Nanobody substitutions against Eubacteriaceae RecO

Target, the DNA repair protein RecO: MALVRTKALVIREQPFQDHDKILTLFTETEGKQKAIAKGARRRKGSLGVATQLFAYGNFVYYPGKNFANINEVTLIEAFYALRGDVMKMALGSYLLELLDVFFDFYQGDPELLKAATHILYYLSENMAASDEALAVGFQLKLTRRQGLGPVLTRCVRSGEREALTAFSIADGGVVTEAYRRAGDQALSADLRRALERLMGESIRDICHGDWDAAVVRQALKLGQAYIAAQVGRRIKSYDFYRQLADGMDPARGKH

Starting nanobody (VHH): QVQLVESGGGLVQAGGSLRLSCAASGSIFSIDAMGWYRQAPGKQRELVAAIMSDGKTQYGDFVKGRFTISRGNAKNTVYLQMNSLSVEDTAVYYCAAFVTDSDGELTLYWGQGTQVTVSS

In silico complex, binder last:
Amino acid sequence: MALVRTKALVIREQPFQDHDKILTLFTETEGKQKAIAKGARRRKGSLGVATQLFAYGNFVYYPGKNFANINEVTLIEAFYALRGDVMKMALGSYLLELLDVFFDFYQGDPELLKAATHILYYLSENMAASDEALAVGFQLKLTRRQGLGPVLTRCVRSGEREALTAFSIADGGVVTEAYRRAGDQALSADLRRALERLMGESIRDICHGDWDAAVVRQALKLGQAYIAAQVGRRIKSYDFYRQLADGMDPARGKH
Amino acid sequence: QVQLVESGGGLVQAGGSLRLSCAASGSIFSIDAMGWYRQAPGKQRELVAAIMSDGKTQYGDFVKGRFTISRGNAKNTVYLQMNSLSVEDTAVYYCAAFVTDSDGELTLYWGQGTQVTVSS
Repeated sequence: MALVRTKALVIREQPFQDHDKILTLFTETEGKQKAIAKGARRRKGSLGVATQLFAYGNFVYYPGKNFANINEVTLIEAFYALRGDVMKMALGSYLLELLDVFFDFYQGDPELLKAATHILYYLSENMAASDEALAVGFQLKLTRRQGLGPVLTRCVRSGEREALTAFSIADGGVVTEAYRRAGDQALSADLRRALERLMGESIRDICHGDWDAAVVRQALKLGQAYIAAQVGRRIKSYDFYRQLADGMDPARGKH
Repeated sequence: QVQLVESGGGLVQAGGSLRLSCAASGSIFSIDAMGWYRQAPGKQRELVAAIMSDGKTQYGDFVKGRFTISRGNAKNTVYLQMNSLSVEDTAVYYCAAFVTDSDGELTLYWGQGTQVTVSS
């Protein structure tokens, strides 16, 4: 039985027996894995800190029939400061739930792991001009890499590149006014340009970019509505984020 | 599987004080954040105060130093001390908690709410 060494992000953790944890790992080389961290709940165990939700590190494990058996973890980043801000916690949990929903066990994507860990870092260090822009960037890159990327540059019904005024969730892309149907969503020029930028730019460039908060909020809501339609289920963490974010509108804090 | 129970609301005159409490119970692995939101009629729910697992606190801008969130000695309990209340503070106050339950689900839970009414 060969020992596996891979970078991984803890996307789920739960207690197991008296002293152990079951983890869901999103690994760089072996896809999504279910793992046991024995002794991780002991008071002085080194695995405890390194196996928390959001922990990112080098995992060493023995493959098993049903579970990877974790031998050791060298922590790279815990993103501890996320826990100091409920909005960032909610947004971080949204990213983890997206990874969990879109990938079956043993499937993964090293580029999405990289994107997720960079976003978690920018959130935890409070480096982004717009945290929501990072989330939209992740939505669009995730859907694209999973073969569900919305078409943003030409009408999905006519192929025309001009006068793109609506978005069809059902058809997965932008449409012209002439081909717009009932149920299509209005798409301002600003919103369309923001979506194109967010799909095309690196996570680093999105982090440091200049973003209109109202446009990005519209983009995030549209991106989530699209994702929900494609996967056919609610993303619970988005609902929690939205409840918090609607109550914490930055414009209301400026009186 | 997780329940949040608020108490301490009621009627108070402007300039007065109230102390709200909230206790979490059920299948809890960890509480990552806990706090209070409020909703006045016709308005959206807004952050009043939150306390994180590391003890850091976060307040809504309207609080302006009048309210203090704290952790109790009892496990999974938080308090909101509300001083210098005005009629604008009249709302339903909801406890909220980010909880990892025993099945590994990170979920946002809400209490049923407690009415705070400030008379002039």

The site on RecO includes strand residues Arg12 to Pro15, the Leu53 and Phe54 pair, a helix and loop stretch from Tyr80 to Ser93, and a helical surface from Lys236 to Met248. All structures and binding changes here are computed predictions, not measurements. Each candidate is built on the template, meaning the best design so far. Numbering is sequential along each chain and follows no antibody scheme.

1. Asp54Thr changes CDR2 of the starting nanobody, which has no reliable pose from which to read contacts. Set against that start, the candidate has far superior predicted binding and becomes the template. Thr54 rests against target Tyr80, which may suit a neutral neighbour better than a carboxylate.

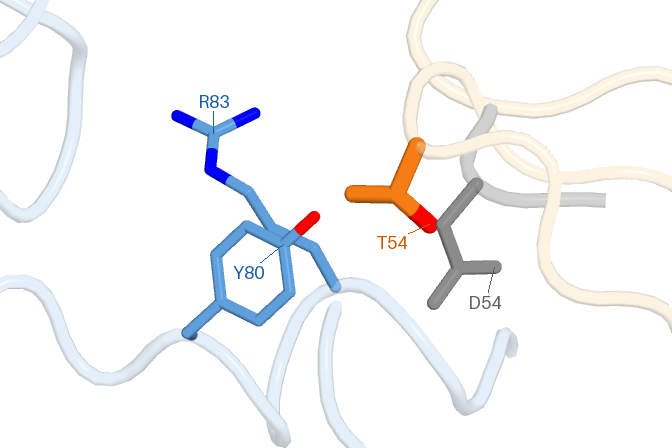
Asp54Thr beside target Tyr80 and Arg83, with the old side chain gray, the new one orange and target residues blue. In every panel, a dashed line is a polar contact in that particular model; the discussion ignores those that don't recur across predictions.

2. Gln58Val replaces a CDR2 residue that lies against target Asp85 and hydrogen bonds to the Val86 backbone. It seems to hurt predicted binding badly and is dropped. The complex cannot be modelled with confidence, perhaps because valine lacks both the reach and the amide for that bond.

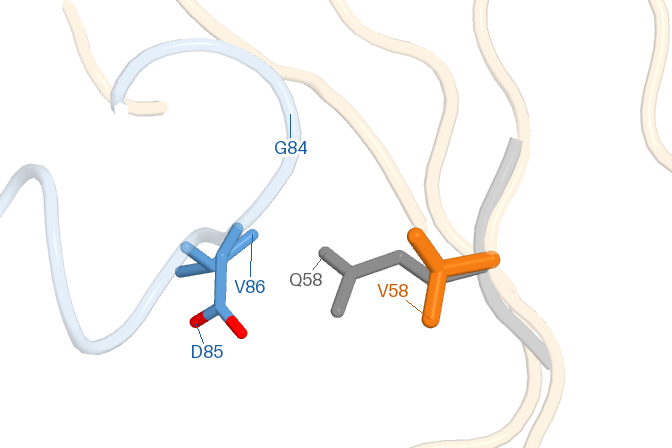
Gln58Val overlaid on the template's pose, with target Gly84, Asp85 and Val86.

3. Met52Leu alters the CDR2 side chain covering target Arg83 to Val86. This candidate is predicted to bind far more loosely, so the template stands. No dependable pose emerges. Leucine is also hydrophobic, which suggests that shape matters here.

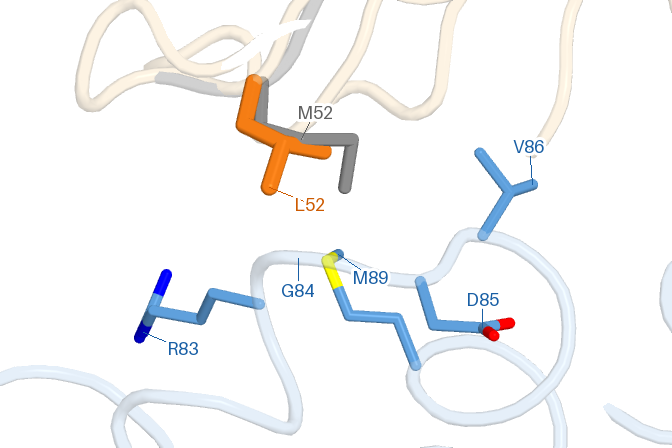
Met52Leu overlaid on the template's pose, with target Arg83 to Val86 and Met89.

4. Met52Arg replaces the same methionine over target Arg83 to Val86. Compared with the template, its computed binding is far inferior, and methionine stays. The nanobody's placement is uncertain; a partly buried positive charge near target Arg83 is plausibly costly.

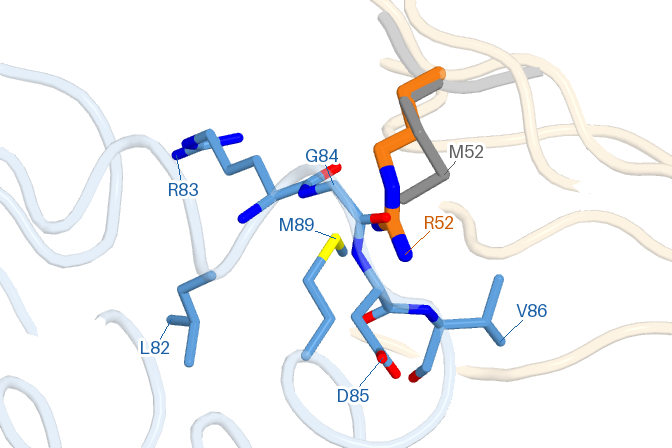
Met52Arg overlaid on the template's pose, with target Leu82 to Val86 and Met89.

5. Ser102Phe enlarges a CDR3 residue that only grazes target Gln14 and Pro15. It appears to weaken modelled binding and is not kept. The ring meets target Pro15, but binder Phe29 loses contact with target Glu13 and Gln14, so the bulk may disturb neighbouring CDR1 packing.

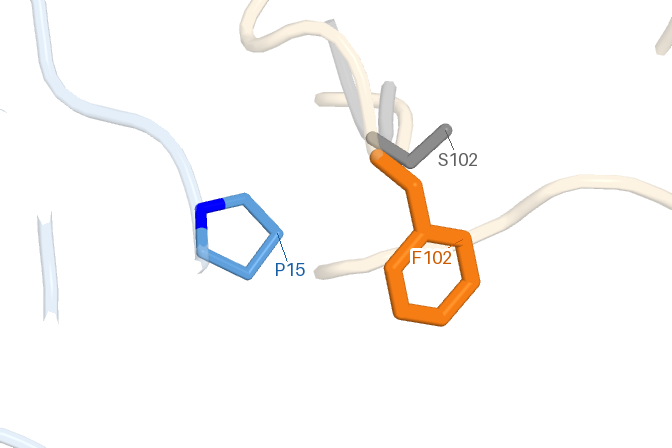
Ser102Phe beside target Pro15.

6. Lys56Leu and Glu105Ser come together. In CDR2, Lys56 touches target Gly84; in CDR3, Glu105 forms salt bridges with target Arg12 and Lys236. The pair is predicted to bind more tightly, and both enter the template. Leu56 contacts target Tyr80 as well as Gly84, while Ser105 has no consistent partner. Binder Ala33 now meets target Met89, and binder Gln58 and the Ser102 backbone gain hydrogen bonds to target Asp85 and Gln14, respectively. Added packing and hydrogen bonding may outweigh the lost salt bridges, but neither substitution can be credited alone.

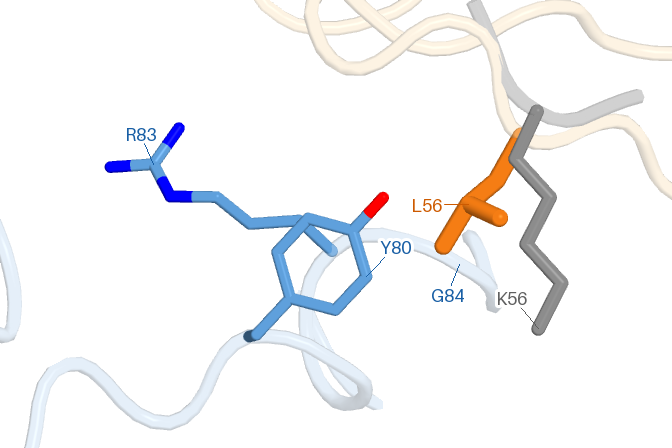
Lys56Leu beside target Tyr80, Arg83 and Gly84.

7. Thr100Ser removes a methyl group from a CDR3 residue in marginal contact with target Glu13 and Leu53. Next to the template, its predicted binding is much poorer, and threonine is retained. No trustworthy pose results. Such light contacts do not explain the loss, though threonine might help shape the loop.

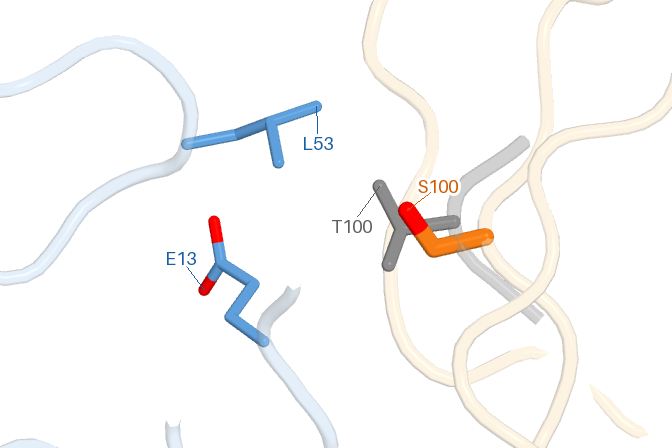
Thr100Ser beside target Glu13 and Leu53.

8. Met52Phe puts an aromatic ring where methionine lies along target Arg83 to Val86. It seems to help predicted binding and is carried forward. Phe52 keeps those contacts and reaches target Met89, which also gains binder Asp32 and Phe98 as partners while losing Ala33. Binder Thr54 adds a hydrogen bond to the target Arg83 backbone. A flat ring probably fits this surface in a way that branched leucine cannot.

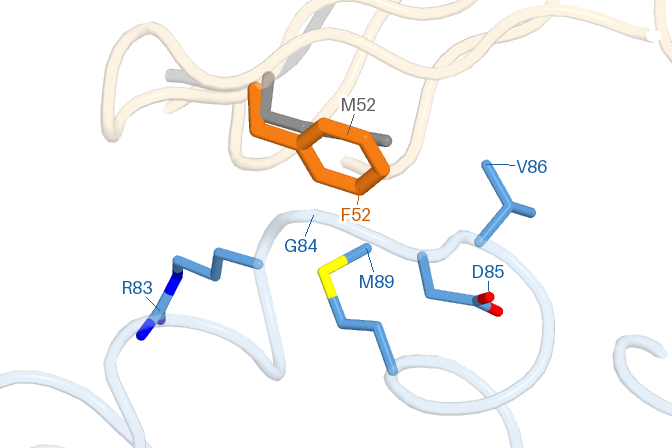
Met52Phe beside target Arg83 to Val86 and Met89.

9. Phe52Glu is paired with Asp103Asn. Phe52 covers target Arg83 to Val86 and Met89, and the backbone of Asp103 in CDR3 hydrogen bonds to target Arg12. Far looser binding is predicted, and neither is kept. The complex has no well-defined arrangement. Trading the ring for a charge near target Asp85 is a likely cause, although the effects cannot be separated.

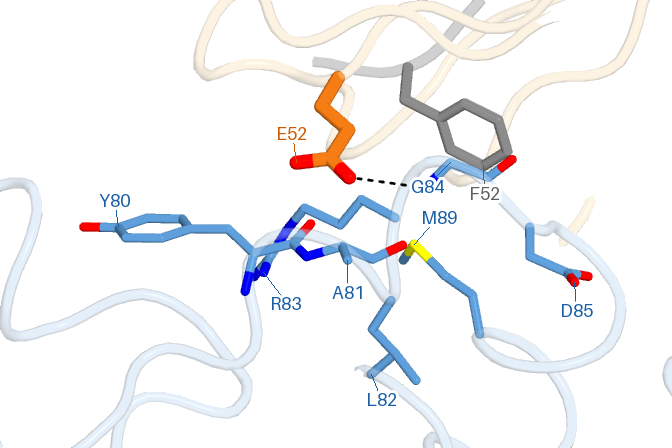
Phe52Glu beside target Tyr80 to Asp85 and Met89.

10. Leu106Met changes a CDR3 residue seated against target Leu53, Phe54, Met89 and Ser93. Weighed against the template, its computed binding is inferior, so leucine remains. Met106 contacts target Phe240 instead. Binder Phe29 leaves target Lys21, binder Phe98 leaves target Ala90, and the backbone hydrogen bond between binder Gly104 and target Glu13 disappears. Leucine's compact branching may anchor the loop better.

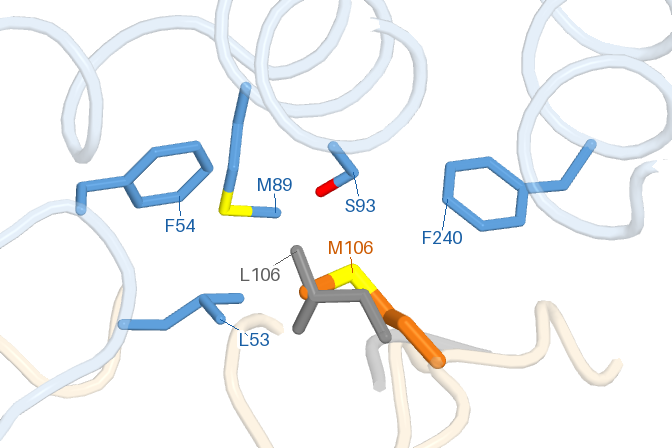
Leu106Met beside target Leu53, Phe54, Met89, Ser93 and Phe240.

11. Thr54Asn replaces a residue that touches and hydrogen bonds to target Tyr80 and Arg83. It looks neutral for predicted binding, and the template keeps threonine. Asn54 contacts the same residues and bonds to both backbones, while binder Arg45 gains a salt bridge with target Asp249. Asparagine resembles the original aspartate in shape, suggesting that charge was the drawback there.

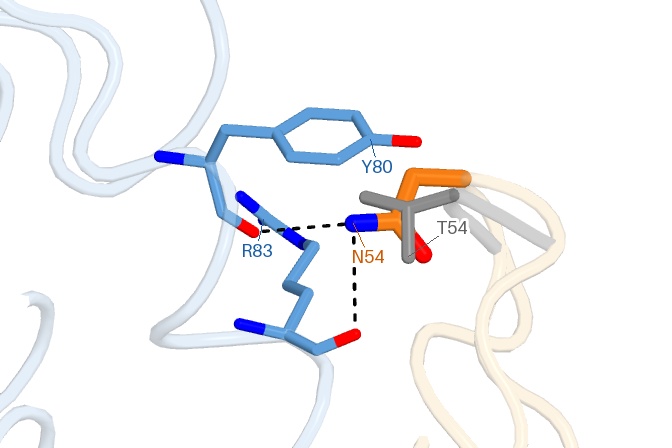
Thr54Asn beside target Tyr80 and Arg83.

12. Ser105Arg replaces a serine that, in the current template, hydrogen bonds to target Lys236. The candidate is expected to bind much like the template, which is retained. Arg105 lies against target Arg12 and Glu97 and forms a salt bridge with target Asp100, but sits near the positive charges of target Arg12 and Arg233. Binder Thr107 also loses its hydrogen bond to target Lys236. These gains and costs may cancel.

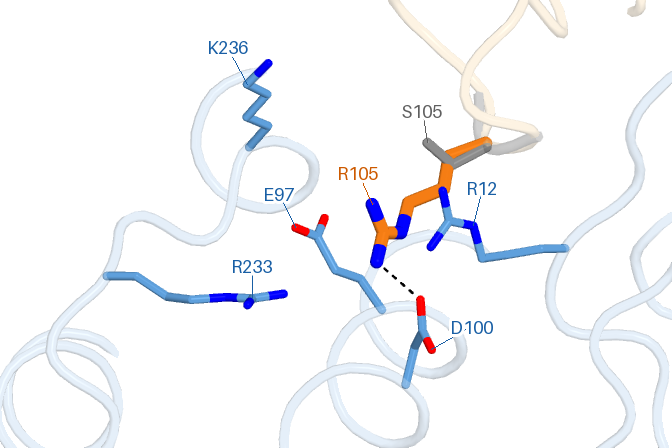
Ser105Arg beside target Arg12, Glu97, Asp100, Arg233 and Lys236.

13. Phe98Trp and Leu108His both change CDR3. Phe98 contacts target Met89, Ala90, Phe240 and Leu244, and Leu108 contacts target Phe240, Gln243 and Leu244. Against the template, modelled binding is far inferior, and both are discarded. Trp98 exchanges target Ala90 for Val86, and His108 no longer reaches target Leu244. Binder Leu106 loses target Leu53, while binder Thr107 and Trp110 lose their hydrogen bonds to target Lys236 and Gln243. Extra bulk, extra polarity or both may unsettle this hydrophobic patch.

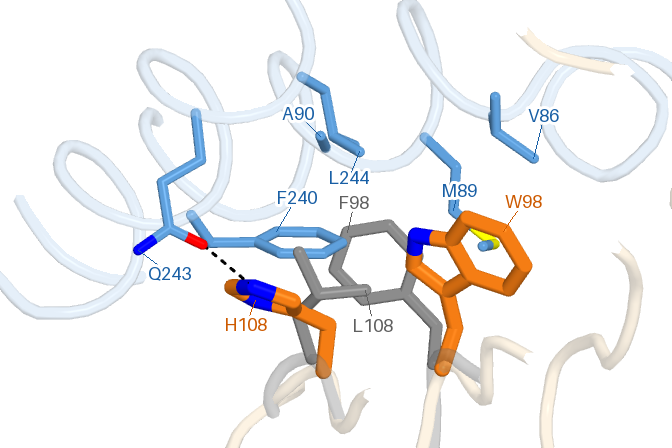
Phe98Trp and Leu108His beside target Val86, Met89, Ala90, Phe240, Gln243 and Leu244.

14. Phe52Arg replaces the ring spanning target Arg83 to Val86 and Met89. It appears to reduce predicted binding sharply, and phenylalanine stays. As with the earlier arginine here, no reliable pose is found, consistent with a surface that prefers an uncharged partner.

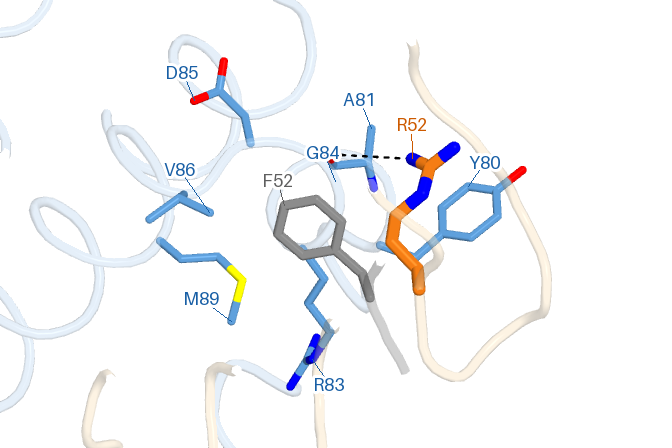
Phe52Arg beside target Tyr80, Ala81, Arg83 to Val86 and Met89.

15. Leu108Val shortens the side chain resting on target Phe240, Gln243 and Leu244. The candidate is predicted to bind more loosely and is set aside. Val108 retains only target Phe240. Binder Leu106 shifts from target Leu53 toward Phe240, binder Phe98 loses target Ala90, and binder Gly104 loses its bond to target Glu13. Valine is probably too short to keep CDR3 seated.

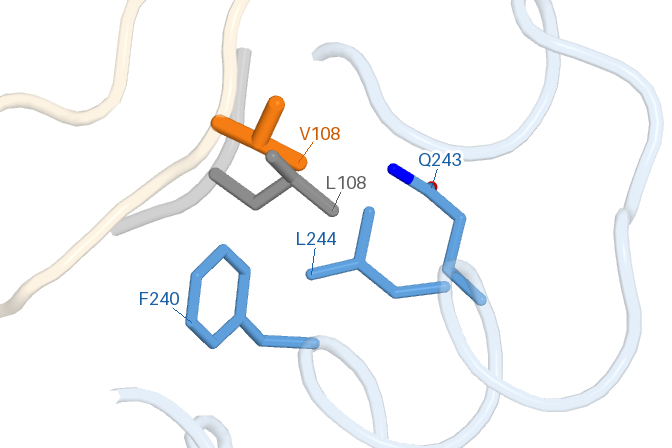
Leu108Val beside target Phe240, Gln243 and Leu244.

16. Gly104Ala comes with Leu106Gly. Gly104 bonds backbone to backbone with target Glu13, and Leu106 sits against target Leu53, Phe54, Met89 and Ser93. Set against the template, the pair has far weaker computed binding and is not adopted. Ala104 meets target Arg12, while Gly106 merely brushes target Phe240. Binder Ser102 gains a backbone hydrogen bond to target Arg12, and binder Ser105 leans on target Lys236. However, binder Phe29 loses target Lys21 and Arg41, and binder Phe98 loses target Leu244. The missing leucine side chain, a more restricted backbone at 104, or both could be responsible.

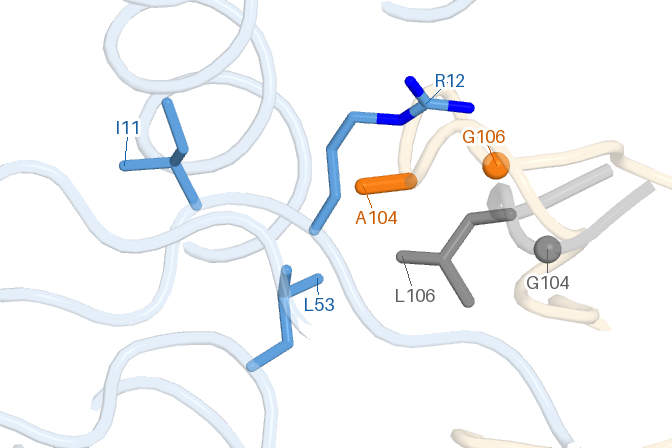
Gly104Ala and Leu106Gly with the template overlaid on the new pose, beside target Ile11, Arg12 and Leu53.

The best design overall is candidate 8, which carries Met52Phe, Asp54Thr, Lys56Leu and Glu105Ser. Its interface is modelled with confidence, and its predicted binding is far better than that of the start.

Final sequence: QVQLVESGGGLVQAGGSLRLSCAASGSIFSIDAMGWYRQAPGKQRELVAAIFSTGLTQYGDFVKGRFTISRGNAKNTVYLQMNSLSVEDTAVYYCAAFVTDSDGSLTLYWGQGTQVTVSS

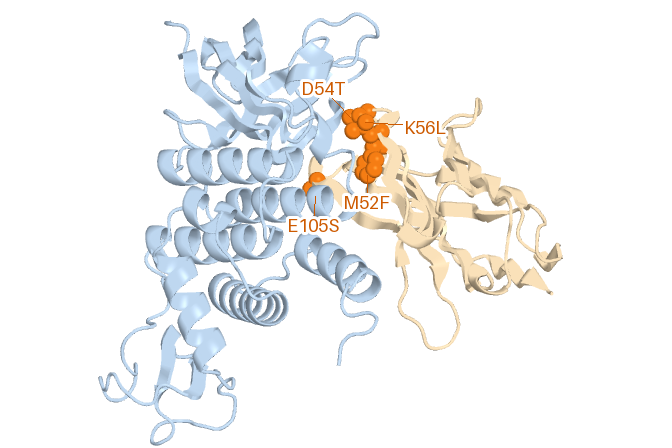
The whole final complex, with RecO pale blue, the nanobody pale orange and side chains that differ from the start as orange spheres.

Against RecO's Tyr80 to Met89 stretch, the predictions favor a CDR2 with phenylalanine at 52, a neutral hydrogen bonding residue such as threonine or asparagine at 54, and glutamine at 58. Leucine at 56 is favored together with serine at 105, where arginine is also tolerated.

In CDR3, they favor Phe98, Leu106 and Leu108 to cover the hydrophobic surface formed by target Leu53, Phe54, Met89, Phe240 and Leu244. They also favor keeping binder Thr100 and the small residues at 102 to 104, whose backbone bonds to the target's Arg12 to Gln14 strand, with binder Phe29 packed alongside. The changes to avoid in the binder, on these predictions, are charge or leucine at 52, aspartate at 54, valine at 58, a bulky ring at 102, and even the conservative replacements tried at 100, 106 and 108.